# Design review: a nanobody against a clostridial carrier domain-containing protein

The target was a carrier domain-containing protein from Clostridia, possibly a single domain of it, with this sequence: MEFKEFLAELADLLEVDAEDLNDDYELDSENFDSVAVVSTIALIDEYFDVTVNGKSLSQAKTVGEVMDLIKKAKED

The starting binder was a nanobody (VHH) of 116 residues: QVQLVESGGGLVQPGGRLRLSCAASGFTDSILEMQWYRQSPGTERELVAAIIISIGDTDYGDSVKGRFTISRDNAKTTVYLEMNSLKPEDTATYYCSADTYRDDYWGRGTQVTVSS

Predicted complex (target, then binder):
Amino acid sequence: MEFKEFLAELADLLEVDAEDLNDDYELDSENFDSVAVVSTIALIDEYFDVTVNGKSLSQAKTVGEVMDLIKKAKED
Amino acid sequence: QVQLVESGGGLVQPGGRLRLSCAASGFTDSILEMQWYRQSPGTERELVAAIIISIGDTDYGDSVKGRFTISRDNAKTTVYLEMNSLKPEDTATYYCSADTYRDDYWGRGTQVTVSS
Repeated sequence: MEFKEFLAELADLLEVDAEDLNDDYELDSENFDSVAVVSTIALIDEYFDVTVNGKSLSQAKTVGEVMDLIKKAKED
Repeated sequence: QVQLVESGGGLVQPGGRLRLSCAASGFTDSILEMQWYRQSPGTERELVAAIIISIGDTDYGDSVKGRFTISRDNAKTTVYLEMNSLKPEDTATYYCSADTYRDDYWGRGTQVTVSS
């Protein structure tokens, strides 16, 4: 499954254009609320077949930190 | 400035092996995924293998599963394609590509010819 499709869906969740995402793109309670966090957990499971802890995901400050959580989950 | 440079192509007999390399340089954005594509004259370019650079997840075209392996170095600036049990049908120009958040980039390609 293509990683760019994951990013496009993540951008939709955050209500931003995919081309504006980068590792330093900031997440806060406005763009990454509890609904977005739950949706992102499901998206990560769909594309990478791993489950990321929801509390950890809700504490992520940037898109890069979300990617780091996925990487840690894959290493387990 | 941005470059993808393929190397390692050549002429090999059926049943042989080759290792392709793709070196990425000049990127200012994170490289998210790199791929190998191939194209024979008169055909469309087809995906051979892909790797998500940060995570290491891989995917392969059905015709190469079990014979080809994509991998990356730890610096994540070079990806490799190890090609085993090569067949005449694998003859093609092999292209490296890299995706960033904003753009896709392509190398110039390297020729692989599998012939008796």

Residues are numbered sequentially along each chain, not by an antibody scheme. All structures and binding outcomes described here were computed, not measured.

## The site

The site took in the target's N-terminal M1 and E2, the helical residues F3, K4 and L7, and a stretch from A18 to D23 that passed from helix into loop. F48 and the helical surface from V63 to K74 completed it. Hydrophobic side chains such as F3, L7, F48 and M67 lay among charged ones, including K4, E19, D23, D68, K71 and K74.

In the starting binder, L32 of CDR1 rested on target F3, while I52 and I55 of CDR2 both met target F48. Y101 of CDR3 lay against target L7, L21 and N22. Binder D57 and D104 formed salt bridges with target K74 and K4, respectively.

## CDR2 and the surface around target F3 and M67

The first variant combined S30N in CDR1 with S54W and D57M in CDR2, and it ranked better than the start. Binder S54 had only grazed target K71, whereas the tryptophan spread across target F3, L7, N22, D23 and M67. Binder M57 exchanged the salt bridge for packing against target M1, F48 and K74, and N30 gave up the serine's hydrogen bond to target D23.

Nearby contacts shifted too: binder I55 left target F48 and K74, L32 replaced D99 against target K4, and binder Y101 reached target A18 and E19. Burying more hydrophobic surface plausibly outweighed the lost polar bonds, although no single mutation can take the credit. This variant became the running best.

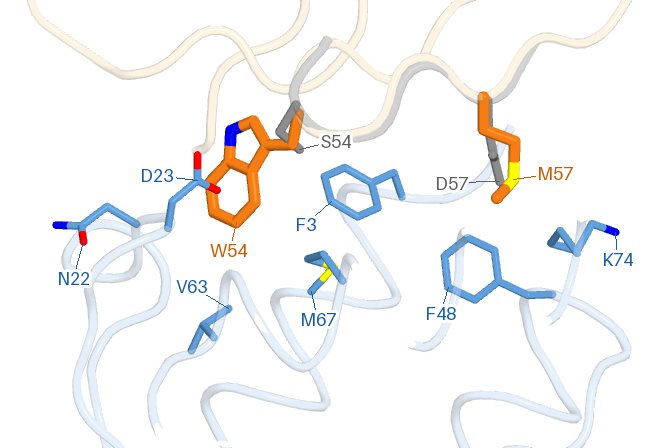
S54W and D57M near target F3, D23, F48, M67 and K74, with the old binder laid onto the new pose; old side chains are gray, new ones orange and target residues blue. Here and below, any dashes link polar atoms that lie close in one sampled model; the discussion ignores those that don't recur across predictions.

G56D, in CDR2, ranked about level with the running best and was not kept. The glycine had made no steady contact, and the aspartate only brushed target K71. Placing an acid near that lysine produced no salt bridge.

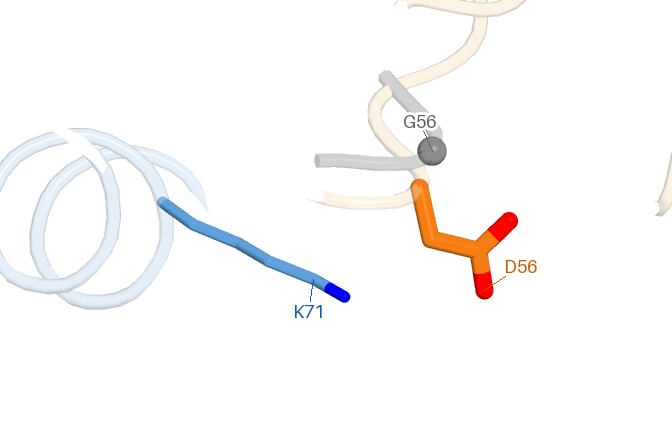
G56D beside target K71.

A variant carrying I52F and W54V in CDR2 and R102H in CDR3 was far less likely to bind, by the model, and was dropped. In the running best, binder I52 touched target M1 and F3, W54 covered its broad patch, and R102 paired with target E19. The variant could not be placed reliably on the target. Shrinking the tryptophan, crowding position 52 or losing the arginine's charge could each have contributed.

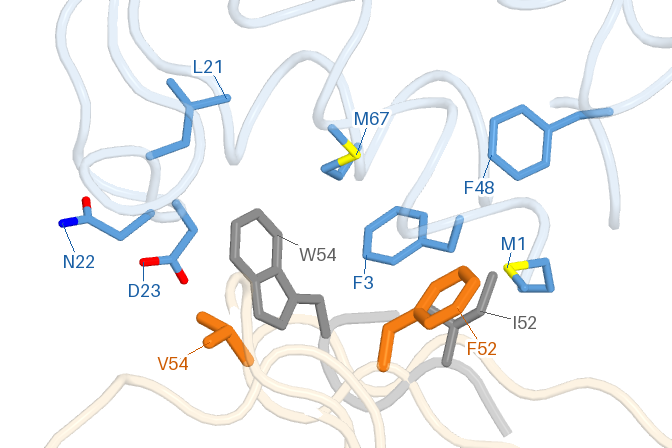
W54V and I52F with target M1, F3, D23, F48 and M67.

The CDR2 mutation I55W was predicted to weaken binding, so isoleucine stayed. It had lain against target M67 and K71, with a backbone hydrogen bond to K71. The new tryptophan instead met target F3, D23 and M67 and hydrogen-bonded to D23, while binder W54 lost target L7. The adjacent tryptophans may have competed for the same surface.

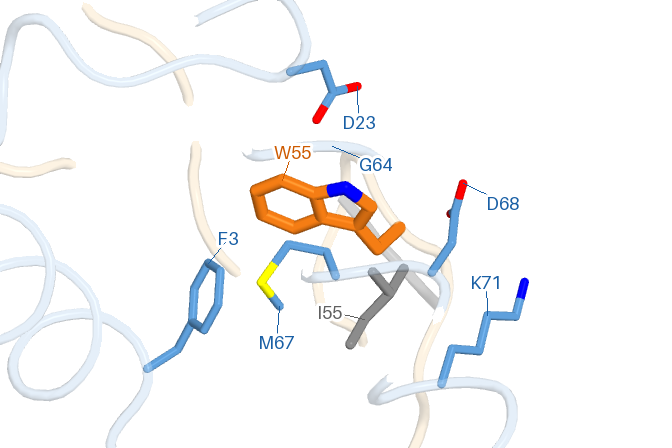
I55W among target F3, D23, M67, D68 and K71.

## CDR1, CDR3 and the target's N-terminal region

N30Y, in CDR1, ranked worse and was set aside. The asparagine had been at the edge of contact with target L21 and N22, and the tyrosine settled against N22. Elsewhere, the salt bridge from binder D104 to target K4 disappeared, suggesting that the local gain disturbed another part of the interface.

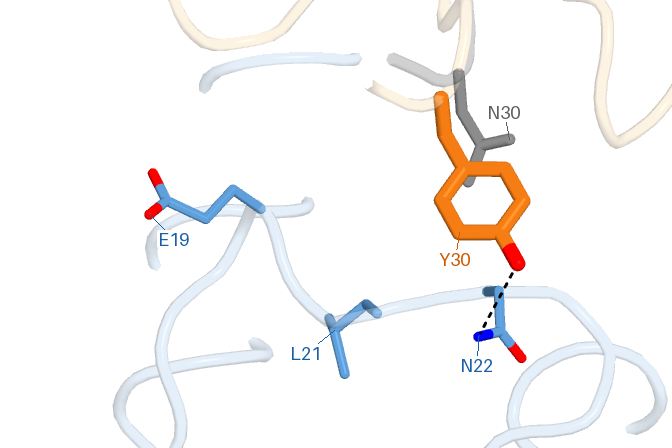
N30Y near target E19, L21 and N22.

With L32Q in CDR1, the binder was predicted to bind more weakly. The leucine had fitted against target F3, K4 and L7, and the glutamine variant gave no dependable pose. A polar amide is probably a poor substitute beside an aromatic ring, a leucine and the hydrocarbon part of a lysine. L32 was retained.

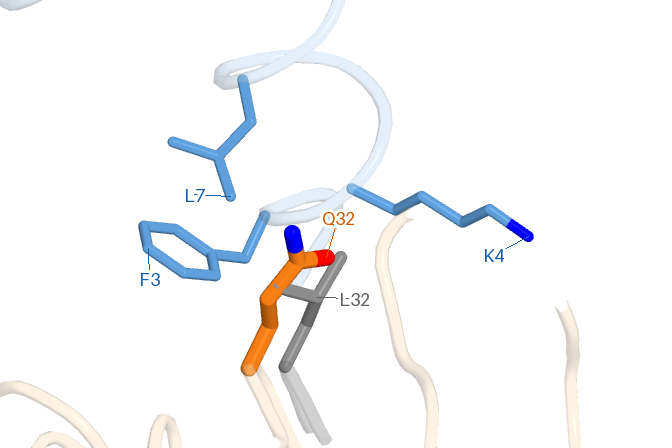
L32Q with target F3, K4 and L7.

Y101L, in CDR3, was predicted to strengthen binding and joined the running best. Both side chains lay against target A18 and E19, so the contacts did not explain the gain. A smaller aliphatic group may simply have fitted that surface more comfortably.

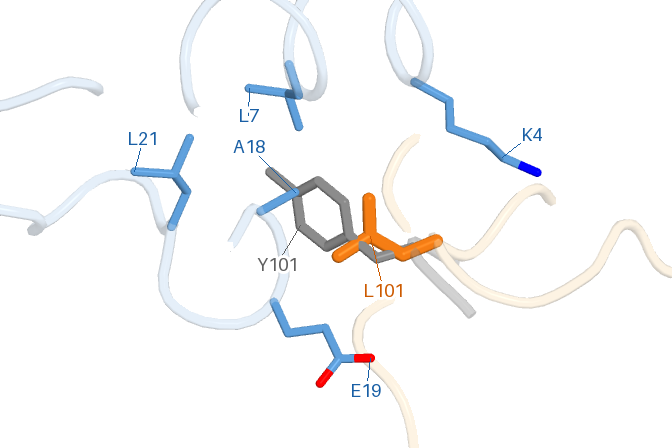
Y101L beside target A18 and E19, with K4, L7 and L21 also drawn.

Combining L32R and E33Y in CDR1 with D103V in CDR3 gave a variant that ranked far worse and was discarded. No trustworthy pose emerged. Beforehand, binder L32 had occupied its hydrophobic patch, E33 had hydrogen-bonded to the backbone of target M1 and F3, and D103 had scarcely reached target K4. The CDR1 mutations had more contact to disrupt and seem the likelier causes, but this variant did not separate them.

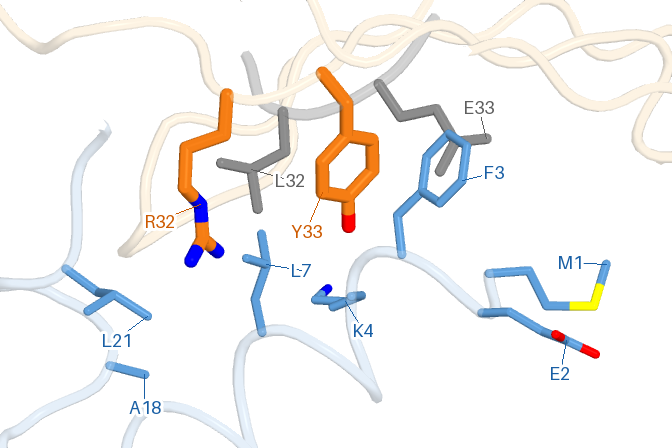
E33Y and L32R with target M1, E2, F3, K4 and L7.

## Around target M1 and F3

D59Q, in CDR2, made binding less likely in the model and was not adopted. The aspartate had rested against target M1; the glutamine kept that contact and added a hydrogen bond to the M1 backbone. These contacts did not account for the decline, though the loss of negative charge may have mattered.

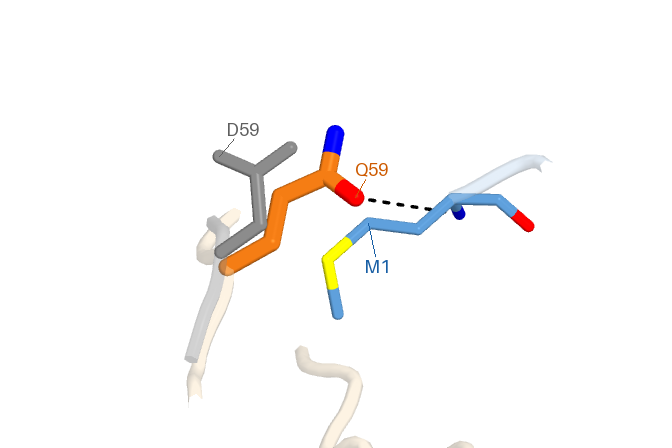
D59Q beside target M1.

The next variant joined L32Y in CDR1 to M57I and T58V in CDR2, and it ranked worse, leaving the running best unchanged. Binder Y32 held target F3 and L7 but lost K4. Binder I57 matched the methionine's contacts with target F48, I70, K71 and K74, and position 58 remained marginal to target M1. Binder W54 gained contact with target M67, while I55 lost its packing against target K71. Position 32 is a reasonable suspect, although the CDR2 mutations cannot be excluded.

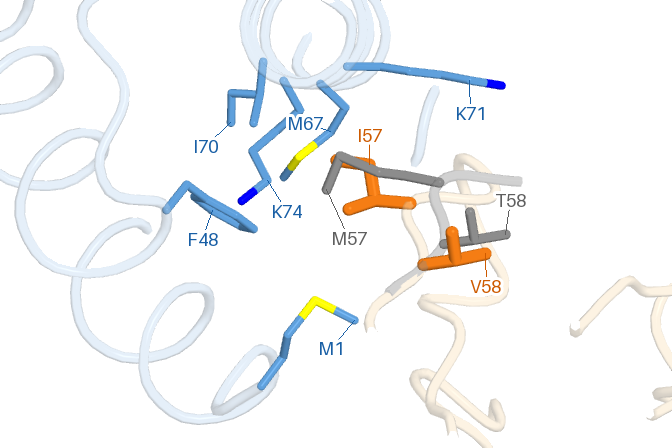
M57I and T58V with target M1, F48, I70, K71 and K74.

Predicted binding weakened with D59Y in CDR2, and the aspartate stayed. Tyrosine still touched target M1, but binder E33 lost its hydrogen bond to that residue's backbone. Added contacts from binder W54 to target M67 and from binder I55 to target F3 did not compensate. Both neutral replacements at position 59 had fared worse, which is consistent with a role for its charge.

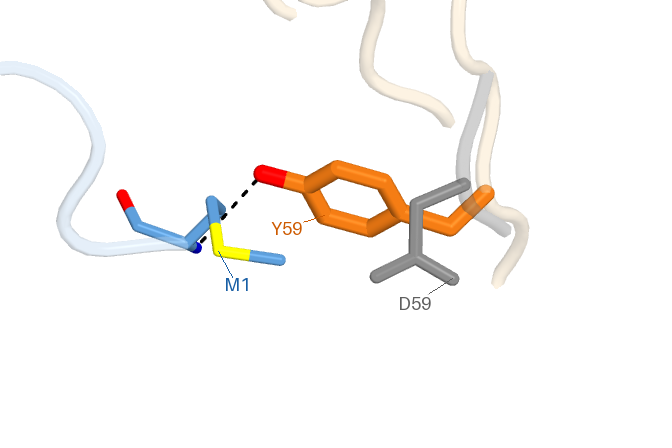
D59Y beside target M1.

L32K, in CDR1, ranked below the running best and was rejected. Lysine preserved the contacts with target F3 and L7 but not with K4, and the backbone hydrogen bond from binder T100 to target K4 also went. A positive charge was probably unwelcome on a hydrophobic patch next to another lysine.

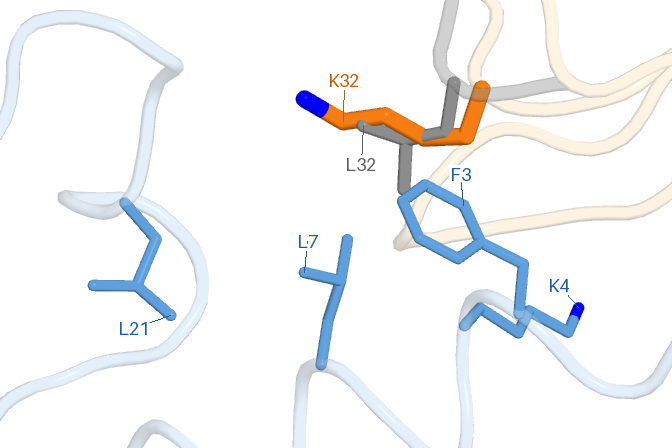
L32K with target F3, K4, L7 and L21.

The CDR1 variant E33V was predicted to bind far more weakly and was not carried forward. Valine still touched target M1, but its side chain could not reproduce the glutamate's hydrogen bonds to the backbone of M1 and F3. Binder I52 also lost target M1, and binder I55 its packing against target K71. The glutamate appeared to secure the target's N-terminus in a way that nonpolar contact could not.

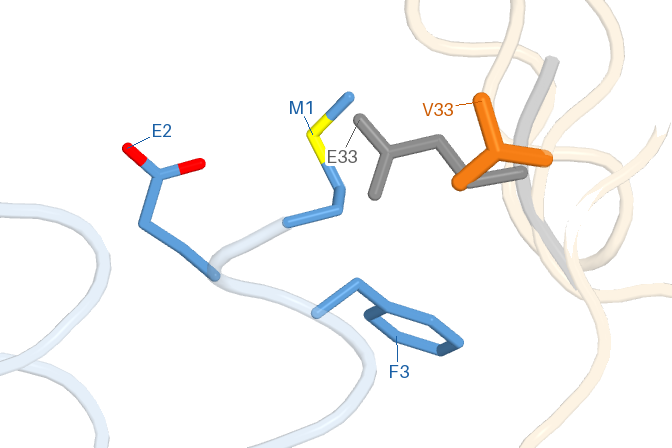
E33V with target M1, E2 and F3.

## The target's M67 to K74 helix and N-terminal residues

I55S, in CDR2, left predicted binding essentially unchanged, and the running best stood. Serine gave up the packing against target M67 and K71 but kept the backbone hydrogen bond to K71, while binder D99 gained contact with target K4. The isoleucine's hydrophobic bulk therefore seemed to contribute little.

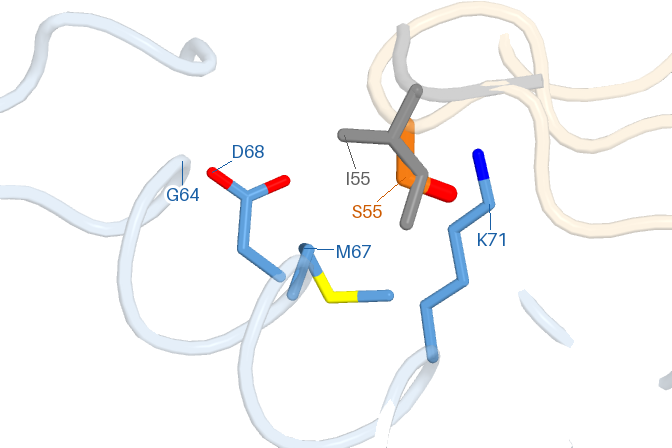
I55S near target G64, M67, D68 and K71.

Together, L32T in CDR1, G56Y in CDR2 and the reversion L101Y in CDR3 ranked far worse, and none was kept. Binder T32 retained target F3 and L7 without K4, Y56 only skimmed target K71, and Y101 added target A8 to A18 and E19. Binder E33 lost its bond to the target M1 backbone, and binder I55 and M57 lost packing against target K71 and I70, respectively. The result agreed with the earlier preferences for leucine at 32 and 101, but the cost could not be apportioned.

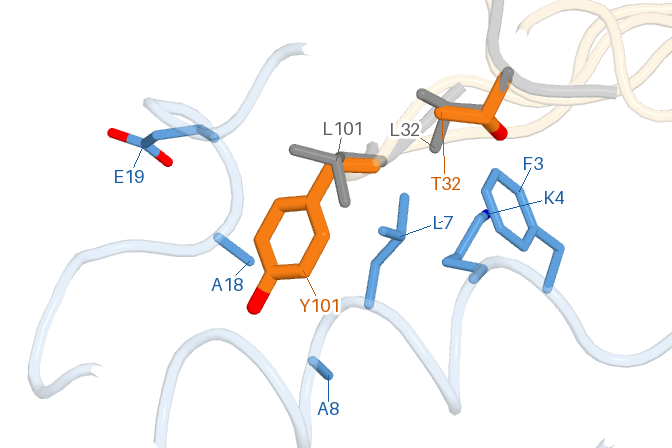
L101Y and L32T with target F3, K4, L7, A8, A18 and E19.

By the model, E33F in CDR1 made the nanobody far less likely to bind, and glutamate was retained. The variant had no reliable pose from which to read new contacts. Like valine, phenylalanine lacks a side-chain group that could take over the hydrogen bonds to the target M1 and F3 backbone. Large losses with both a small and a bulky hydrophobe pointed to those bonds as the requirement.

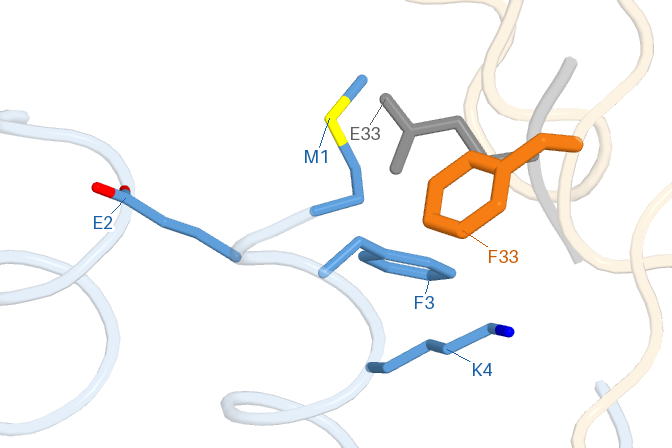
E33F with target M1, E2, F3 and K4.

I55N, in CDR2, ranked far better and became the running best. In place of the isoleucine's packing, asparagine hydrogen-bonded to the backbone of target M67 and to target D68, while the backbone bond to target K71 persisted. Binder W54 gained contact with target V63 and M67, and binder T58 formed a backbone hydrogen bond to target K74.

Serine had made little difference here and tryptophan had ranked worse, so neither polarity nor size alone explained the gain. The amide probably had the reach and geometry to engage this helix and help seat the rest of the loop.

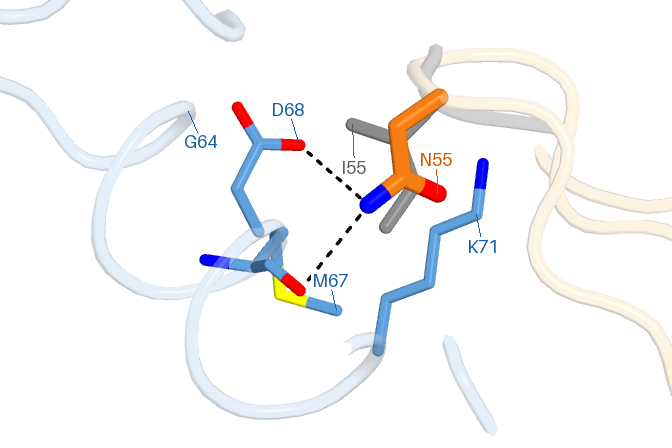
I55N near target G64, M67, D68 and K71.

D104S, in CDR3, ranked about the same as the running best and was not taken up. The salt bridge to target K4 became a hydrogen bond. Binder D99 gained contact with that lysine, and binder T100 lost its backbone bond to it. Target K4 seemed to accept more than one arrangement of polar partners.

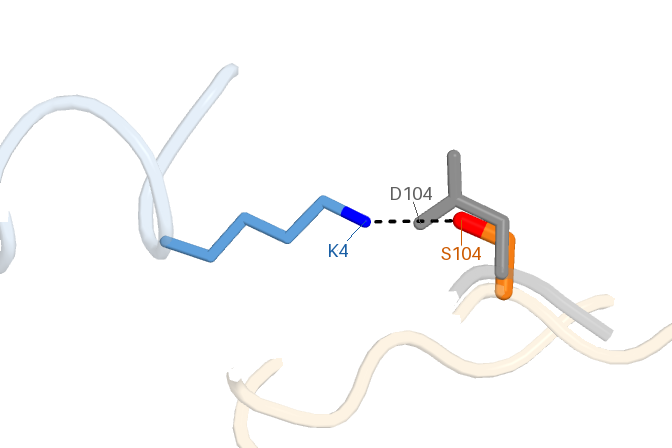
D104S beside target K4.

## The whole interface

The best design overall carried S30N, S54W, I55N, D57M and Y101L. It ranked far better than the start, and its interface was predicted with confidence.

Its sequence was: QVQLVESGGGLVQPGGRLRLSCAASGFTDNILEMQWYRQSPGTERELVAAIIIWNGMTDYGDSVKGRFTISRDNAKTTVYLEMNSLKPEDTATYYCSADTLRDDYWGRGTQVTVSS

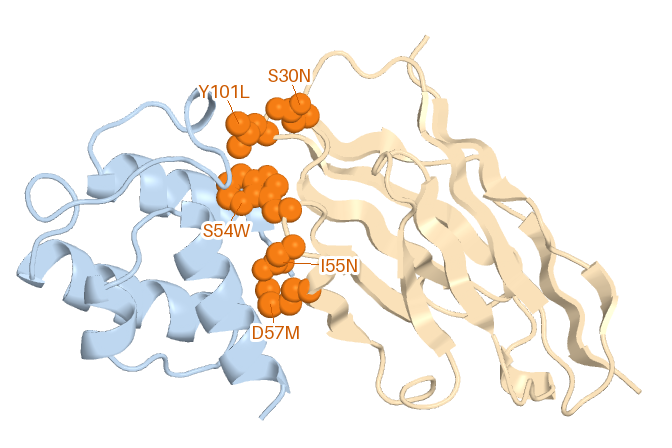
The whole final complex, with the target pale blue, the binder pale orange and the side chains that differ from the start shown as orange spheres.

Against this target, the predictions favored hydrophobic contact flanked by well-placed hydrogen bonds. In the binder's CDR2, that meant the large aromatic W54 across target F3, L7, L21 to D23, V63 and M67, with M57 against target M1, F48, I70, K71 and K74, and I52 against target M1 and F3. None of these three positions was changed alone, so their individual importance remained an inference. The evidence was more direct for asparagine at binder position 55, bonding to the target helix at M67 and D68, and for glutamate at 33, bonding to the target's N-terminal backbone.

The predictions also favored leucine at binder position 32, against target F3, K4 and L7, and leucine over tyrosine at 101, against target A18 and E19. Aspartate was preferred at binder position 59, where it formed a salt bridge with target K74 in the final model. Binder positions 56 and 104 tolerated aspartate and serine, respectively, without benefit.

The changes to avoid, by the model, were hydrophobic replacements for binder E33, polar or positively charged residues at 32, glutamine or tyrosine at 59, and bulky aromatics at 30 or 55. Several of these made new contacts and still ranked worse, so an added contact needed to be weighed against what it displaced.